Designing a nanobody against a TonB C-terminal domain

How can one binder suit a surface that is both oily and charged? This site, on a TonB C-terminal domain-containing protein from a Gammaproteobacteria bacterium, places hydrophobic side chains among polar and largely basic ones. Covering the former is generally favorable, but burying a charge without a partner is costly.

Target sequence: MLNPNQEKKKSRKQKQETGLQPEIKELSREQLLAEISLEYKAYQKRPRRKFLRASTREYRFASYMDAWRSKVERIGNLNYPEEAKKRNLTGSLLLDVAIKADGRLDSINIVRSSRIQALDDAAIRIVRLAAPYAPFPKNISKDYDILHISRTWKFLHGDRLESQ

Starting nanobody: QVQLVESGGGLVQPGGSLRLSCAASGFTFSNSAMNWYRQVPGQGLEWVTSIWPYGNTHYADSVKGRFTVSRDNPKSTVSLQMNSLKPEDTGVYYCMAFDFDDDEEEHWGQGTQVTVSS

Predicted structure:
């Protein structure tokens, strides 16, 4: 059955106790328990990702995104692209930035291009210049290993950058 | 109404190949990040791969070099070519779309079973 309401996280695998028959050997039981433990450890190592947008309202994520936004805007305005200054270029793009729990950059992907290469390249460069970012607070890192932050970057008249 | 329908799963021997497909409708496919996840027996969902609107791809370390994701925006399909399959790849494979034009909802398919066994 599909799980169309994705506000819920992934279903936990069954809660049922494993039913062991009385005549099952201890070796067979030990093998089963070892298998479960190995699978649990493998699950714990796999990255858990969360996608955030500007409209995300849960406080722990909104607070982290606001700090991220403030940093990238400051760095971007201090490092405004020279070609955009000279040619009075304006535009907007939608950019997804994936950040690891320790604050290191995981990936940068353009979702919607500004259609001006100089602006798209500048946004990517600014994200790299501003890295690394703040580590996740524990109320996020306990649940997620990677956060995706998608926001619109606007290169405005007067050589001003905003991230909405 | 949004729909994602996976197909192409089946039983295959170790070392074999399968090609999964996900047909999408009801949202702006070309502006969506398309993802493959898998449910391995006894584990939670594991991210496998993503493909972004302009074709950039990312892969989990466990599948890198063996799996290739692709998209066909005119046909609203995403495909996963799985080569050199291992028993550890056994699971239910789900297509997931994150639609940047929709109200932040993740859209999930019903899944297709992949079994790698002798």
């Amino acid at each position: 059955m599909l799980n169309p309401n994705q506000e819920k996280k992934k279903s936990r695998k069954q809660k049922q106790e494993t039913g062991l028959q009385p005549e099952i050997k201890e070796l067979s039981r030990e093998q089963l328990l070892a298998e479960i433990s190995l699978e649990y450890k493998a699950y714990q190592k796999r990255p858990r990702r969360k996608f955030l947008r500007a409209s995300t309202r849960e406080y722990r994520f909104a607070s982290y995104m606001d700090a991220w936004r403030s940093k990238v805007e400051r760095i971007g305005n201090l490092n405004y692209p020279e070609e955009a200054k000279k040619r009075n270029l304006t535009g907007s793009l939608l950019l997804d930035v994936a950040i690891k729990a320790d604050g290191r950059l995981d990936s940068i992907n353009i979702v919607r291009s500004s259609r001006i290469q100089a602006l798209d390249d500048a946004a990517i460069r600014i994200v790299r210049l501003a890295a690394p970012y703040a580590p996740f607070p524990k109320n996020i890192s306990k649940d997620y290993d990677i956060l995706h932050i998608s926001r619109t970057w606007k290169f405005l008249h007067g050589d001003r950058l905003e991230s909405q | 109404q949004v729909q994602l329908v996976e197909s192409g799963g089946g039983l295959v021997q170790p070392g074999g190949s399968l090609r999964l497909s996900c047909a999408a409708s009801g949202f702006t496919f070309s502006n969506s990040a398309m993802n493959w996840y898998r449910q391995v027996p006894g584990q939670g969902l594991e991210w496998v791969t993503s493909i972004w609107p302009y074709g950039n791809t990312h892969y989990a370390d466990s599948v890198k070099g063996r799996f290739t994701v692709s998209r066909d925006n005119p046909k609203s399909t995403v495909s996963l070519q799985m080569n050199s399959l291992k028993p550890e790849d056994t699971g239910v494979y789900y297509c997931m779309a994150f639609d940047f034009d929709d109200d932040e909802e993740e859209h999930w398919g019903q899944g297709t079973q992949v079994t790698v066994s002798s």

All structures and binding outcomes here are computed predictions, with no affinity measurements behind them. Residues are numbered sequentially along each chain, not by an antibody scheme. Each design adds one mutation to the current lead, initially the starting nanobody, and is compared with that lead.

1. Q: In the binder's CDR3 loop, E104 lies against target R53 and S55 and hydrogen-bonds to the serine. What does E104M do? A: The design is predicted to bind worse, and no reliable pose emerges. Methionine lacks the carboxylate, so the loss of a polar partner for S55 may be responsible.

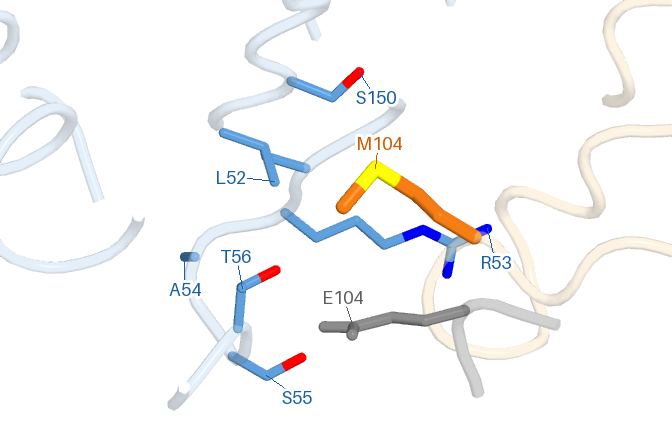
E104M near target R53 and S55, with the old side chain gray, the new one orange and target residues blue. These views use one predicted model apiece and draw its polar contacts as dashes; the text counts only contacts that most of the models share.

2. Q: In CDR2, binder Y54 touches target I110, R112 and S113, with a hydrogen bond to the S113 backbone. How does Y54Q fare? A: It comes out behind in the prediction, with its placement uncertain. Glutamine can hydrogen-bond too, but perhaps offers too little bulk to replace the ring.

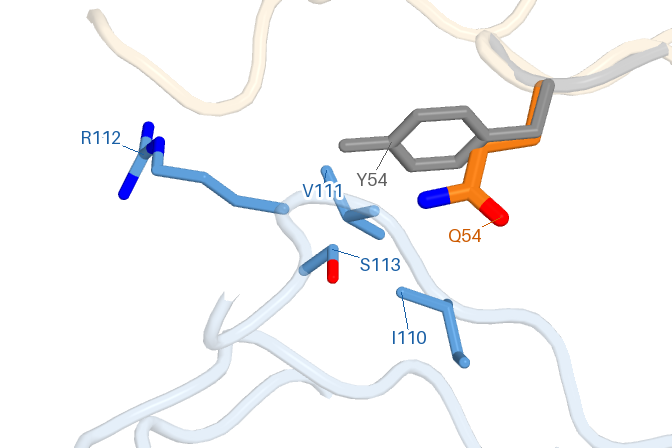
Y54Q beside target I110, R112 and S113.

3. Q: Next door, binder P53 rests on target V111. What follows from P53I? A: Predicted binding is worse, and the complex cannot be modelled with confidence. Isoleucine is hydrophobic like its target neighbor, but proline also restrains the backbone, which may matter for the shape of CDR2.

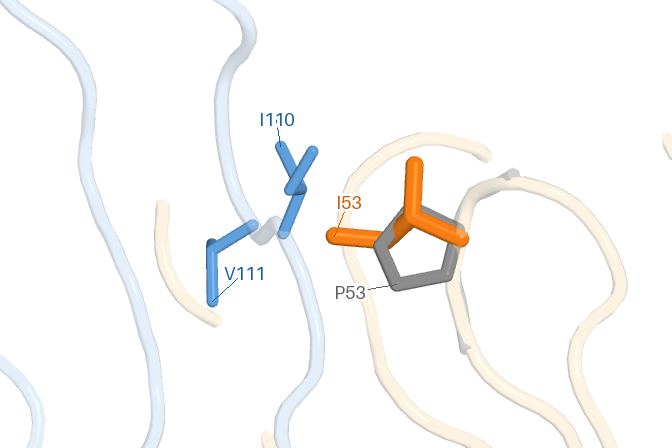
P53I beside target I110 and V111.

4. Q: Binder F100, in CDR3, packs against target L94, V111 and S150, while its backbone hydrogen-bonds to target R53. What happens with F100Y? A: This design comes out far ahead in the prediction and becomes the current lead. The ring keeps its packing partners and gains a hydrogen bond to target D96, although the pose shifts and the backbone bond disappears. Tyrosine probably suits this spot because it covers the hydrophobic patch while offering a hydroxyl to the acid beside it.

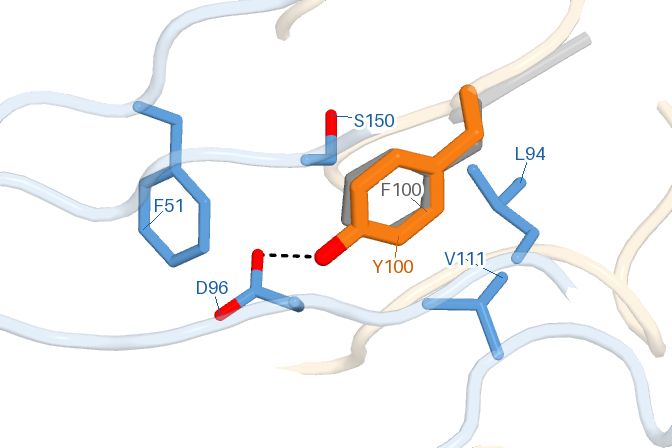
F100Y among target F51, L94, D96, V111 and S150.

5. Q: Binder D101 forms a salt bridge with target R112. What is the effect of D101A? A: The design is predicted to bind worse. Alanine makes no lasting contact, and the pose moves. New packing elsewhere, including binder N35 on target F51, apparently cannot repay the lost charge pair.

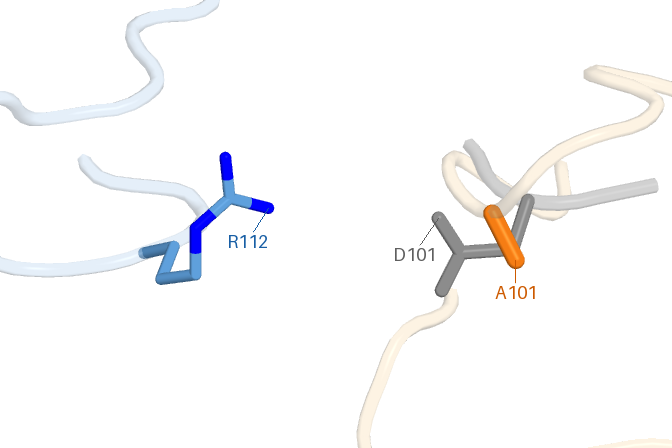
D101A near target R112.

6. Q: Binder E105, also in CDR3, only grazes target F51 and R53. How does E105W compare? A: It falls far behind in the prediction. Tryptophan does lie against target R53, but the pose changes and binder E46 leaves target K45. Removing an acid near a basic surface may cost more than the added packing returns.

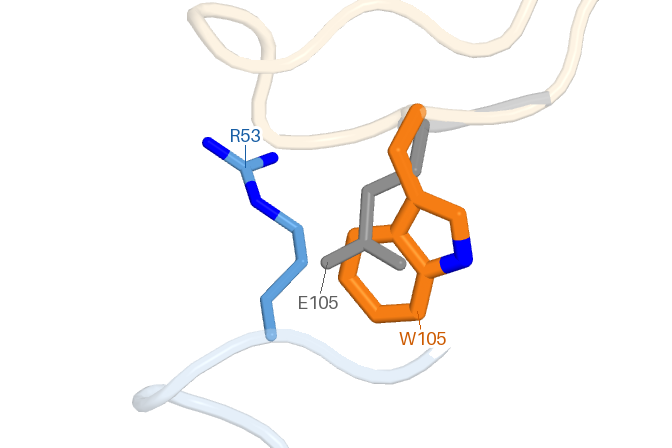
E105W beside target R53.

7. Q: Binder Y54 still meets target I110, R112 and S113. What does Y54D bring? A: The prediction is for much worse binding. Aspartate only brushes target I110, and in the altered pose binder P53 and H58 lose their packing on target V111 and S107, respectively. The short side chain seems unable to fill the space, whatever attraction the nearby arginine offers.

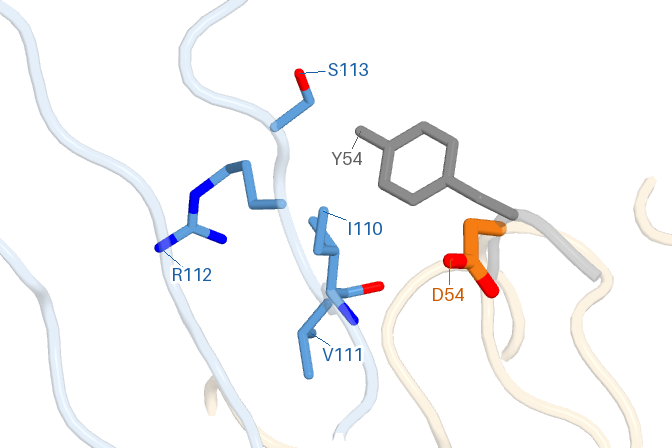
Y54D near target I110, V111, R112 and S113.

8. Q: Binder P53 sits on target V111 in the current lead too. How does P53I behave with Y100 present? A: It comes out far behind in the prediction, again without a dependable pose. Seeing this in both backgrounds supports the idea that the loop relies on proline's shape.

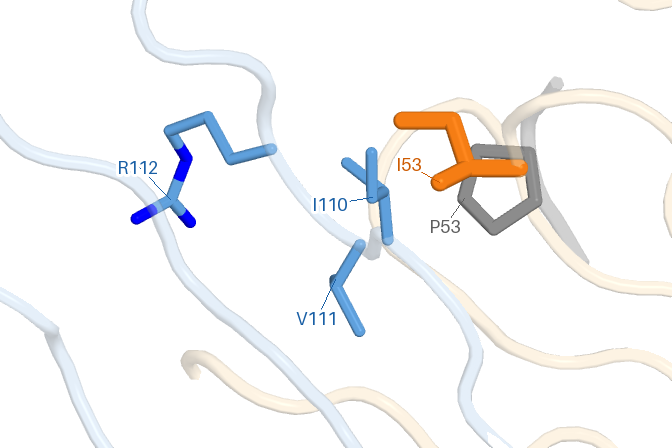
P53I near target I110, V111 and R112.

9. Q: Binder E105 makes only glancing contact with target F51 and R53. What about E105L? A: This design is predicted to bind much worse. Leucine reaches target R53, but the pose shifts, parting binder F98 from that arginine and binder E46 from target K45. Since leucine and tryptophan differ so much in size, the missing charge is a plausible common cause.

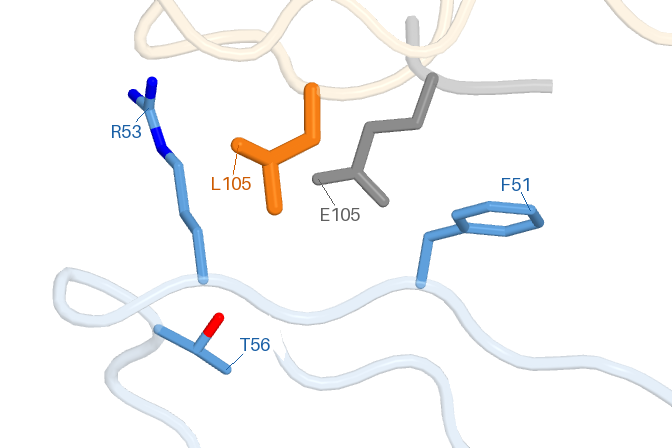
E105L near target F51, R53 and T56.

10. Q: Binder Y100 contacts target L94, V111 and S150 and hydrogen-bonds to target D96. Where does Y100D land? A: It lands far behind in the prediction, with no trustworthy binding arrangement. Aspartate removes the ring and would bring a negative charge toward target D96, both likely penalties.

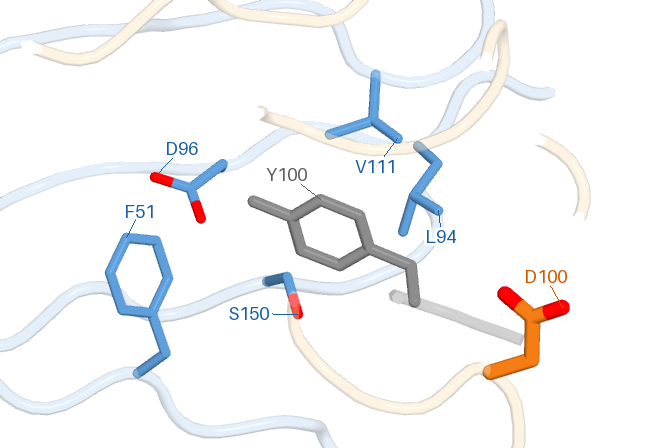
Y100D among target F51, L94, D96, V111 and S150.

11. Q: Binder Y54 lies along target I110, R112 and S113, bonded to the S113 backbone. What results from Y54R? A: The design is predicted to bind better and takes over as the current lead. Arginine retains only the packing on target I110, so its own contacts do not explain the gain. The pose shifts, bringing binder A33 and N35 onto target F51 and binder Y37 onto target P47, and this reseating may be the benefit.

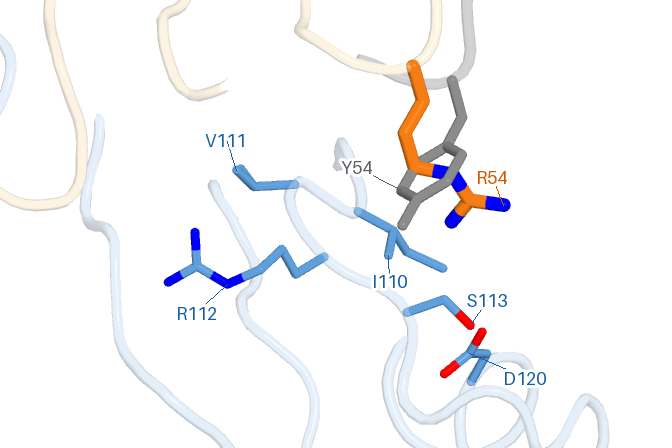
Y54R near target I110, R112, S113 and D120.

12. Q: Binder R54 now leans on target I110. How does R54V do? A: Predicted binding is far worse. Valine scarcely reaches target I110 and V111. Despite new contacts from binder N56 and H58, binder A33 loses target F51 and binder Y37 loses target P47. A short side chain may be unable to support the arrangement seen with arginine.

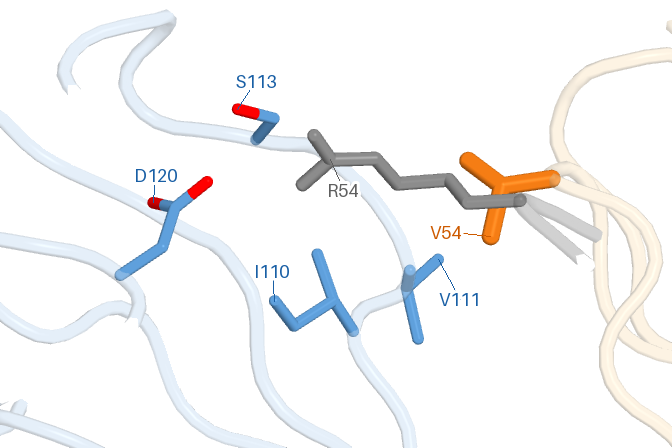
R54V near target I110, V111, S113 and D120.

13. Q: In CDR3, binder F98 sits against target F51 and R53. What does F98L change? A: The design drops far behind in the prediction, and its pose is unresolved. A flat aromatic ring can pair with both phenylalanine and arginine, which branched leucine probably does less well.

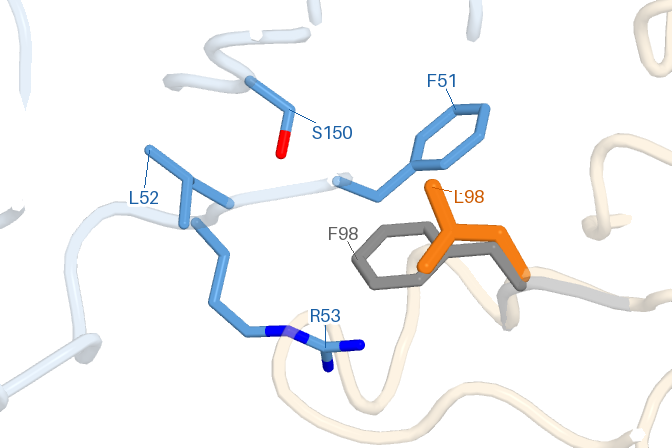
F98L beside target F51 and R53.

14. Q: Binder R54 has target I110 as its packing partner. What comes of R54I? A: It is predicted to bind far worse. Isoleucine keeps that contact, but the pose moves, separating binder A33 and N35 from target F51 and binder Y37 from target P47. Touching I110 thus seems insufficient. The larger arginine and tyrosine fare best here, suggesting that reach matters more than hydrophobicity.

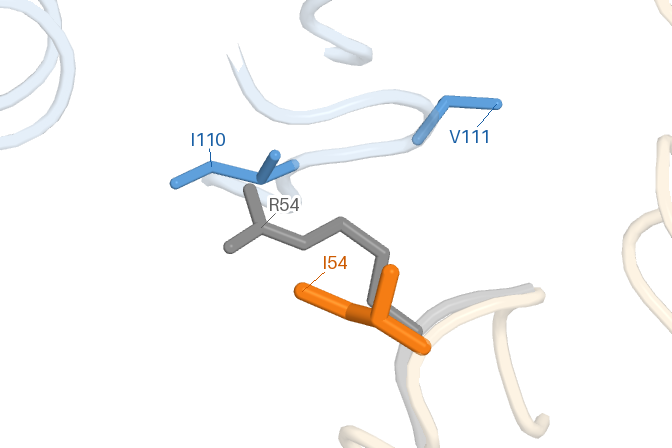
R54I beside target I110 and V111.

15. Q: At the base of CDR3, binder M96 contacts target F51. What is the outcome of M96R? A: It comes out far behind in the prediction, which yields no convincing pose. The mutation likely puts a positive charge into a hydrophobic contact, on a face already rich in arginine.

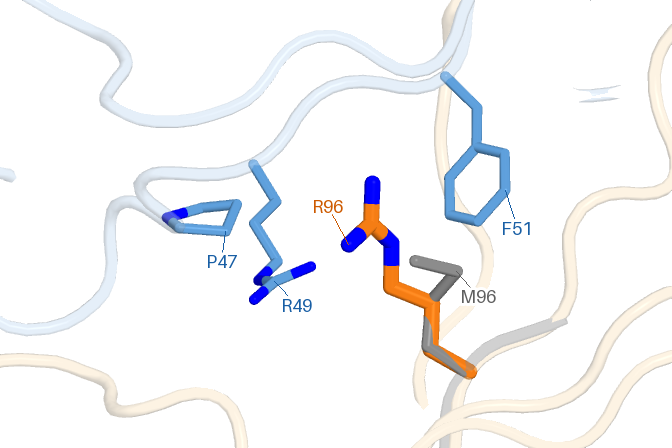
M96R near target P47, R49 and F51.

16. Q: In CDR2, binder W52 touches target D96, N109 and H148. How does W52F turn out? A: The design comes out ahead in the prediction and becomes the current lead. Phenylalanine keeps target D96 and N109 and trades H148 for F51, while binder R54 gains target V111. The smaller ring may let CDR2 settle more closely against the hydrophobic surface.

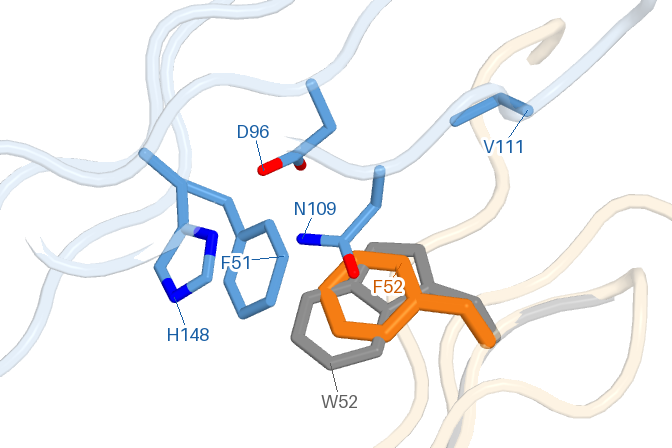
W52F among target F51, D96, N109, V111 and H148.

The best design overall carries F100Y, Y54R and W52F. It is predicted to bind far better than the starting nanobody, and its interface is modelled with confidence.

Final nanobody: QVQLVESGGGLVQPGGSLRLSCAASGFTFSNSAMNWYRQVPGQGLEWVTSIFPRGNTHYADSVKGRFTVSRDNPKSTVSLQMNSLKPEDTGVYYCMAFDYDDDEEEHWGQGTQVTVSS

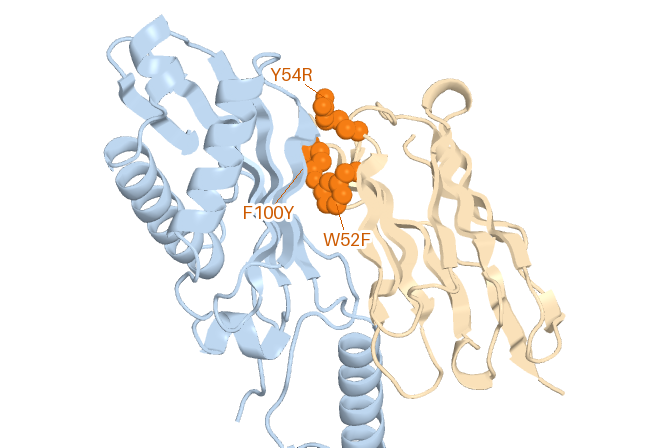
The final complex, with the target pale blue, the binder pale orange and side chains that differ from the start as orange spheres.

What, then, does this target want? The predictions favor nonpolar cover for target F51, supplied by binder F52, M96 and F98. They favor an aromatic ring at binder position 100 over target L94 and V111, ideally tyrosine with its hydrogen bond to target D96. In CDR2, they favor phenylalanine over tryptophan at 52, proline at 53 and a long side chain at 54, with arginine the best of those tried.

The predictions also favor keeping the binder's CDR3 acidic: D101 pairs with target R112, D103 pairs with target R53, and the glutamates at 104 and 105 outperform their hydrophobic replacements. On the same computed evidence, avoid arginine at binder position 96, aspartate at 100, leucine at 98, isoleucine at 53 and smaller side chains at 54.